Interviewer: The target is a bacterial phosphoribosylglycinamide formyltransferase: MTILQGAALAHKAKIRSIIFASGSGTNAANLIRHAAENPDFSVAAVICDNPAAGVIEKCAALDLPCHVIPFESSKHNHEEKIRTALAHYDADWIFLAGYMRILSAEFIAEFYDSALGCARIVNIHPSLLPAFRGKDAYQRAFTENVPESGVTVHFVDSGIDTGPIILQRRFPRKSDDTLESFTARGMALEYQTYIDAVALLLQQLQNKNFQEKRA

The starting minibinder is: SSFSSSSSSLSPEDRRALIQIIIDLFARYLEAAKKLASSSSSKDRRKALAVMKIILEMMQDFLKMLRRQ

Predicted starting complex, target first:
């Protein structure tokens, strides 16, 4: 980066985030590990809707706040409790990692970034979106015998898995696949894809900051 | 009843991909272990140990995929 000496270093992009998780899946652990290794990506807290989730113990070991907010009966009340927890942090990005709840349009709108044209909320979905939106995507793709599937990292909007794509990667179906081998291939791809999507977001934010300074 | 002749749930390519992830995680585990060994504060040592634990759990998850396949 020979052209970014001195003053240009003052606009280096950073992502300050909150993770939403329902379990102790590999994606949540991978993002937390990545934040410990990358100074430009931080996780200020975890919001978890499941008191039995393994991510809670991981957070305690790292002195990382974990707010356990179980869903009870009302999406509105649940999101109000989440808003109260989020108010403690200077973090403006959300990463979903095995989070089982659908966020309301009102909640998503609070994270809208006009320069991006979307909300600062990111999800990883185990299909080649727009194919196989919603639950059980590995199973549905396998059952339909598609010749390939993939993983998609995307911005979250008010639809189910309909936001703009950040990064998408493909993997083939093999003729001797079981659901388990097909799913394992996809999950292996998820490991690298979510981390690479964070890198792309940082690059995109740096490019946008650079262009805004020139305007 | 019959011999479990499901010859392989994973292809050699899929097995190699999972092994490569495990190798990457092990390299990151070693980096955290180096930070543990060189850390002068108990807080930094505690963080390094926590990162190592997370990596071990991730490695175990991928090893389970490899073993069951």
């Amino acid at each position: 980066m020979t052209i970014l000496q001195g003053a240009a270093l003052a606009h280096k992009a950073k992502i300050r985030s909150i993770i939403f998780a329902s379990g102790s899946g590999t994606n949540a652990a991978n993002l937390i590990r990545h934040a410990a290794e990358n100074p430009d990506f931080s996780v200020a807290a975890v919001i978890c809707d499941n008191p039995a989730a393994g991510v809670i113990e991981k957070c305690a070991a790292l002195d990382l706040p974990c707010h356990v907010i179980p869903f009870e009966s009302s999406k509105h009340n649940h999101e109000e409790k989440i808003r109260t927890a989020l108010a403690h942090y200077d973090a403006d990005w959300i990463f979903l990692a095995g989070y089982m709840r659908i966020l309301s349009a009102e909640f998503i709108a609070e994270f809208y970034d006009s320069a991006l044209g979307c909300a600062r909320i990111v999800n990883i979905h185990p299909s080649l979106l727009p194919a196989f939106r919603g639950k059980d995507a590995y199973q549905r793709a396998f059952t339909e015998n598609v010749p390939e599937s993939g993983v998609t990292v995307h911005f979250v909007d008010s639809g189910i898995d309909t936001g703009p794509i950040i990064l998408q990667r493909r993997f083939p179906r093999k003729s001797d696949d079981t659901l388990e081998s097909f799913t394992a291939r996809g999950m292996a791809l998820e490991y690298q894809t979510y981390i690479d999507a964070v890198a792309l977001l940082l690059q995109q934010l740096q490019n946008k900051n650079f262009q805004e300074k020139r305007a | 009843s019959s011999f479990s002749s499901s010859s392989s749930s994973l292809s050699p390519e899929d097995r190699r991909a999972l092994i490569q992830i495990i190798i990457d995680l092990f390299a990151r585990y070693l980096e955290a272990a180096k930070k543990l060994a060189s850390s002068s504060s108990s807080k930094d040592r505690r963080k390094a140990l926590a990162v190592m634990k997370i990596i071990l759990e991730m490695m175990q998850d991928f090893l389970k995929m490899l073993r069951r396949q």

Where do they meet?

Designer: The binder's two helices cover two target stretches, roughly T26 to D63 and K174 to Y191. The structures and binding effects are computed estimates that only experiments could confirm. Substitutions are always in the binder, and the partners I name belong to the target. Each step starts from the reference, the best design so far.

Interviewer: What happens with L18I and V51L?

Designer: L18, in helix 1, grazes A188, while V51, in helix 2, brushes A36 and L62. Computed binding goes up, and this becomes the reference. I18 still only grazes A188, but L51 rests against R33 and A36. Leucine's longer reach may help, though neither substitution is tested alone.

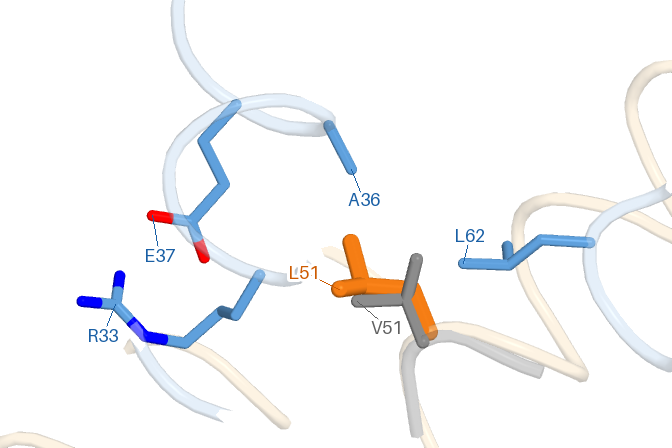
V51L near target R33, A36, E37 and L62, with the old side chain gray, the new one orange and target residues blue. In every panel, a dashed line is a polar contact in that particular model; only those that persist from model to model count as bonds in the text.

Interviewer: And D14E, R28M, R46E and I54V?

Designer: D14 forms salt bridges with K174 and R185, R28 with E37, and R46 with D63; I54 touches K58 and L62. Computed binding goes down sharply, with no reliable pose. R28M removes a charge pair and R46E could make another repulsive.

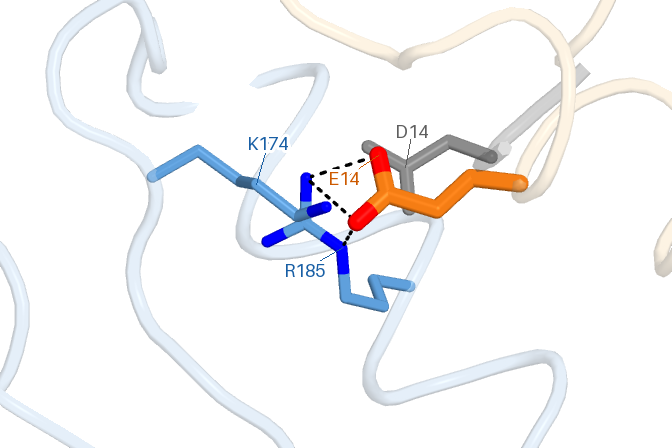
D14E beside target K174 and R185.

Interviewer: How about S11T, D14L, L25M and R46E?

Designer: Loop residue S11 hydrogen-bonds to K174, L25 lies against Y191, and D14 and R46 hold their salt bridges. This comes out far behind in the prediction, its placement uncertain. Losing both sets of charge pairs is a plausible cause.

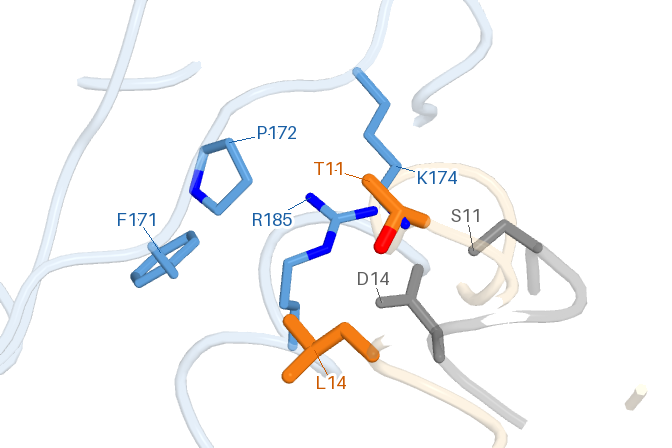
D14L and S11T overlaid on the reference pose, near target F171, P172, K174 and R185.

Interviewer: What do L10M and L25I do?

Designer: L10 leans on S181 from the loop, and L25 on Y191. Computed binding goes down steeply, and no dependable pose emerges. Both stay hydrophobic, so shape may matter: isoleucine branches closer to the backbone than leucine.

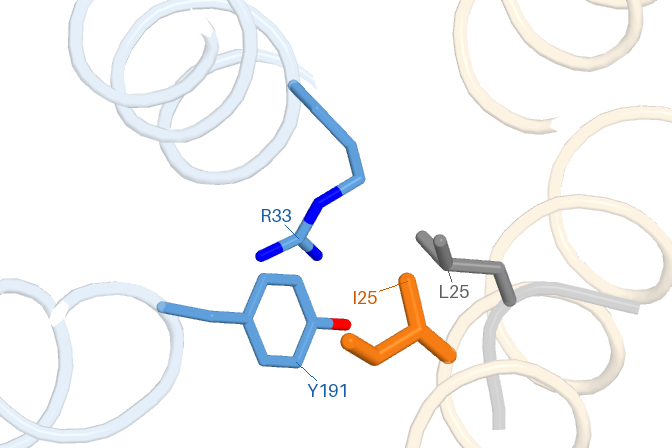
L25I overlaid on the reference pose, near target R33 and Y191.

Interviewer: What about D14N, R46F, I55V and M58L?

Designer: D14 and R46 supply salt bridges, I55 touches R33, and M58 meets A29, N30, R33 and Y191. The variant comes out far behind in the prediction, without a trustworthy pose. Neutralizing two paired charges could explain it, but the individual effects are unknown.

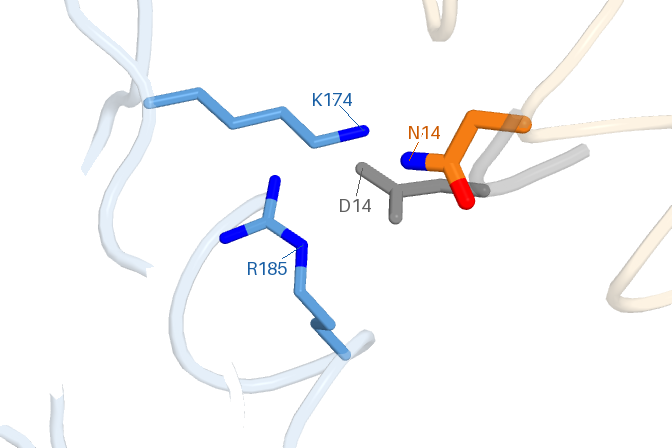
D14N overlaid on the reference pose, near target K174 and R185.

Interviewer: Take R28Y, K47T, L51N and F62L.

Designer: R28 pairs with E37 and lies along R33, K47 skims L62, L51 covers R33 and A36, and F62 meets Y191. Computed binding goes down a long way, leaving the arrangement unclear. A charge pair and some nonpolar surface are probably lost together.

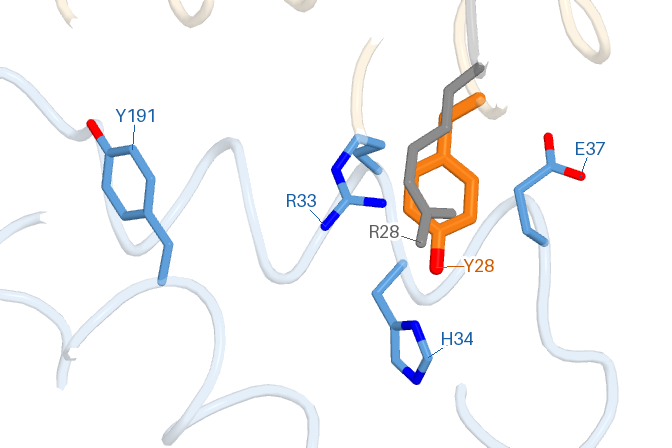
R28Y near target R33, H34, E37 and Y191.

Interviewer: And S7F with D14N?

Designer: S7 has no lasting partner, while D14 bridges K174 and R185, close to the like-charged D177. Computed binding goes down heavily, and the binder shifts. F7 finds no steady contact, and N14 hydrogen-bonds to D176, D177 and R185. Binder E13 also loses its bridge to K174. Neutral hydrogen bonds seem a poor replacement for these charge pairs.

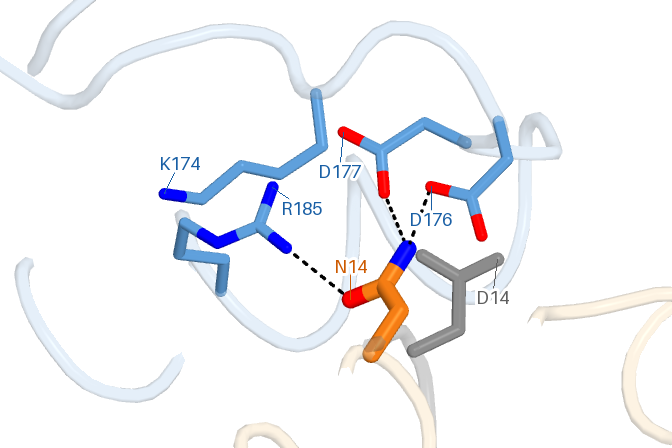
D14N with the reference binder overlaid on the new pose, near target K174, D176, D177 and R185.

Interviewer: How do R28H and K47L fare?

Designer: R28 reaches E37, and K47 only skims L62. The pair comes out far behind in the prediction, with no settled pose. Histidine is shorter than arginine and mostly neutral, so it probably cannot keep the salt bridge.

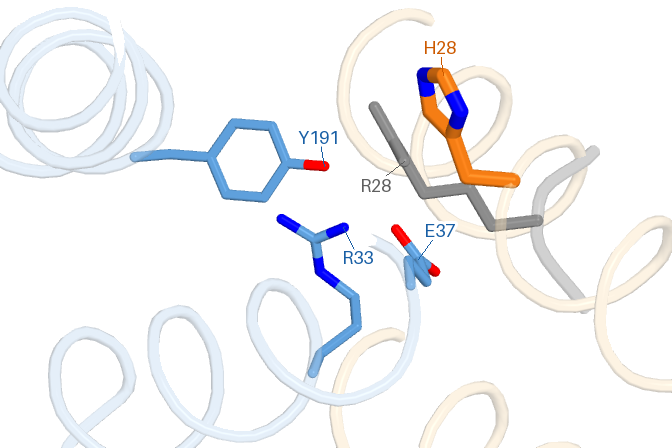
R28H overlaid on the reference pose, near target R33, E37 and Y191.

Interviewer: What about L10Y and E57Y?

Designer: L10 touches S181, and binder E57 forms a salt bridge with target K58. Computed binding goes down sharply, and the pose is unreliable. The bulky rings may fit poorly, but the contacts don't reveal which is responsible.

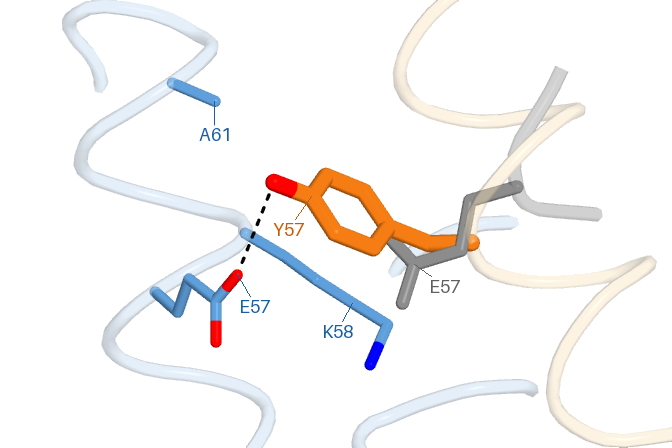
Binder E57Y near the target's own E57, K58 and A61.

Interviewer: Consider L25W, R28D, L51F and M58H.

Designer: L25 and M58 touch Y191, R28 pairs with E37, and L51 rests on R33 and A36. This comes out far behind in the prediction, with no credible placement. Aspartate could repel E37, and the rings may crowd the interface.

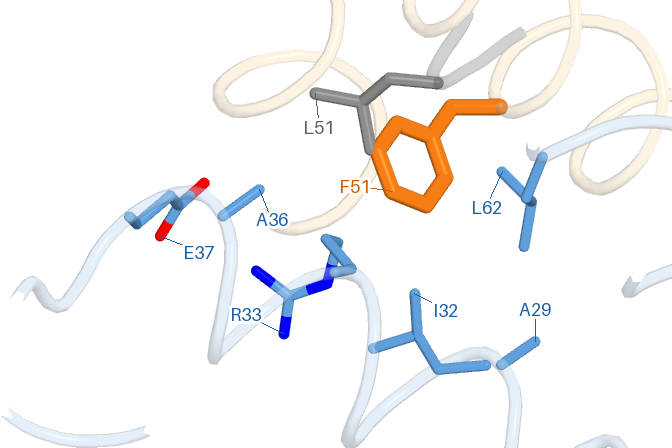
L51F near target A29, I32, R33, A36, E37 and L62.

Interviewer: And L25M with L51N?

Designer: L25 sits against Y191, and L51 against R33 and A36. Computed binding goes down by a wide margin. M25 still meets Y191, but N51 keeps only A36, and binder E57 loses its bridge to K58. Polar asparagine probably suits the hydrocarbon stem of R33 less well, though M25 may share the cost.

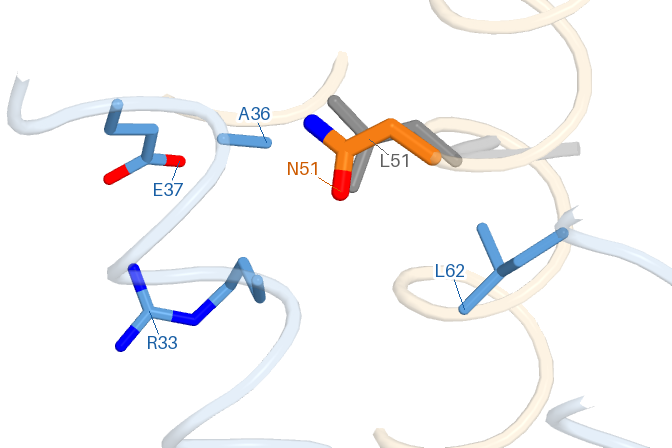
L51N near target R33, A36, E37 and L62.

Interviewer: What happens with L25I, R28H, R46Q and M65R?

Designer: L25 touches Y191, R28 and R46 pair with E37 and D63, and M65 lies on M187. The combination comes out far behind in the prediction, its pose in doubt. It likely sacrifices salt bridges while placing a charge against nonpolar M187.

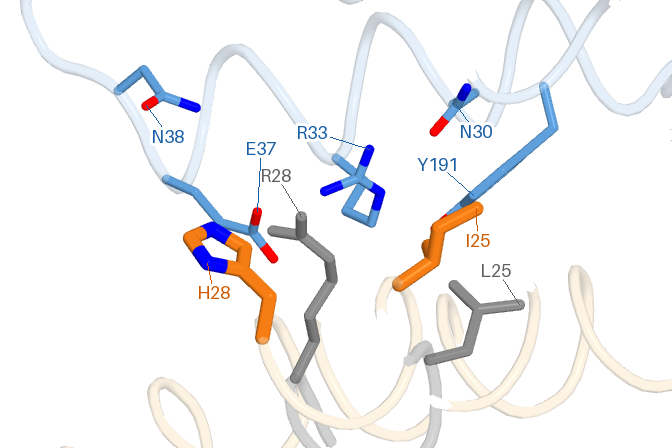
R28H and L25I overlaid on the reference pose, near target N30, R33, E37, N38 and Y191.

Interviewer: How about I21A and L25Y?

Designer: Both original residues meet Y191, and I21 also covers A188. Computed binding goes down steeply, with no convincing pose. Alanine may leave a gap, while tyrosine may be too large for the neighboring space.

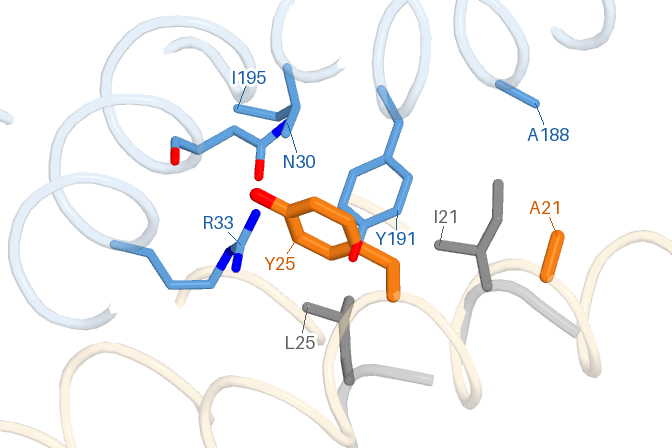
L25Y and I21A overlaid on the reference pose, near target N30, R33, A188, Y191 and I195.

Interviewer: What do E13K, R28S, L51Y and D61S do?

Designer: E13 pairs with K174 and R28 with E37; L51 covers R33 and A36, and D61 brushes T26. This comes out far behind in the prediction. The binder moves: K13 has no steady partner, S28 hydrogen-bonds to R33, Y51 meets R33 and L62, and S61 grazes A184. Binder D14 also loses its bridge to K174, so weakened charge pairing is a likely contributor.

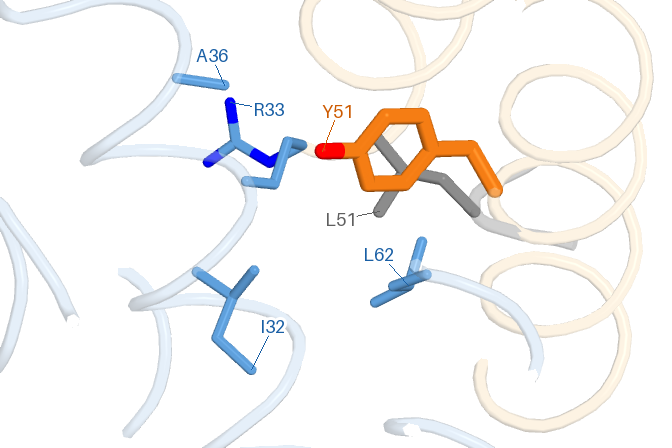
L51Y with the reference binder overlaid on the new pose, near target I32, R33, A36 and L62.

Interviewer: And K47R, I54L, M58L and Q69N?

Designer: K47 skims L62, I54 touches K58 and L62, M58 meets A29, N30, R33 and Y191, and terminal Q69 has no steady partner. Computed binding goes up, making this the reference. L54 adds A29, I32 and R33, while L58 trades Y191 for T26; R47 and N69 make no lasting contact. Binder D61 gains a hydrogen bond to T26, and binder E57 loses its salt bridge. The leucines plausibly fit the target's helices better, though no substitution is isolated. M58L also appears in an earlier losing variant, so its context matters.

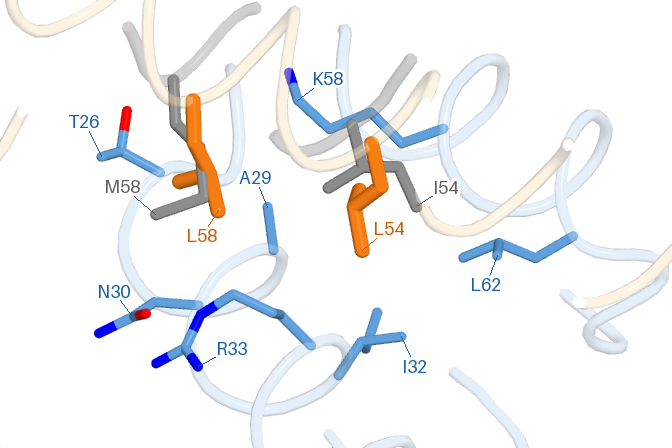
M58L and I54L near target T26, A29, N30, I32, R33, K58 and L62.

Interviewer: Which design is best overall?

Designer: That one, carrying L18I, K47R, V51L, I54L, M58L and Q69N. It comes out ahead of the start in the prediction, with a confidently modelled interface: SSFSSSSSSLSPEDRRAIIQIIIDLFARYLEAAKKLASSSSSKDRRRALALMKLILELMQDFLKMLRRN

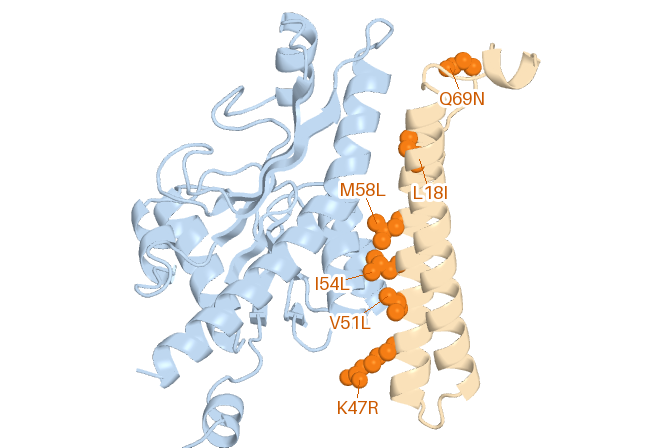
The final complex, with the target pale blue, the binder pale orange and side chains that differ from the start as orange spheres.

Interviewer: So what does this target want from a binder?

Designer: The predictions favor a nonpolar center flanked by charge pairs. Binder leucines at 51, 54 and 58 cover the target around A29, R33 and A36. Binder I21, L25 and F62 gather around target Y191, and binder M65 lies on M187. At the edges, acidic binder residues 13 and 14 meet target K174, with 14 also reaching R185, while binder arginines 28 and 46 pair with target E37 and D63.

The predictions argue against removing or reversing those charges, placing polar or aromatic residues at binder 51, or replacing binder L10 or L25, even conservatively. Because substitutions always come in groups, each single-position preference remains an inference.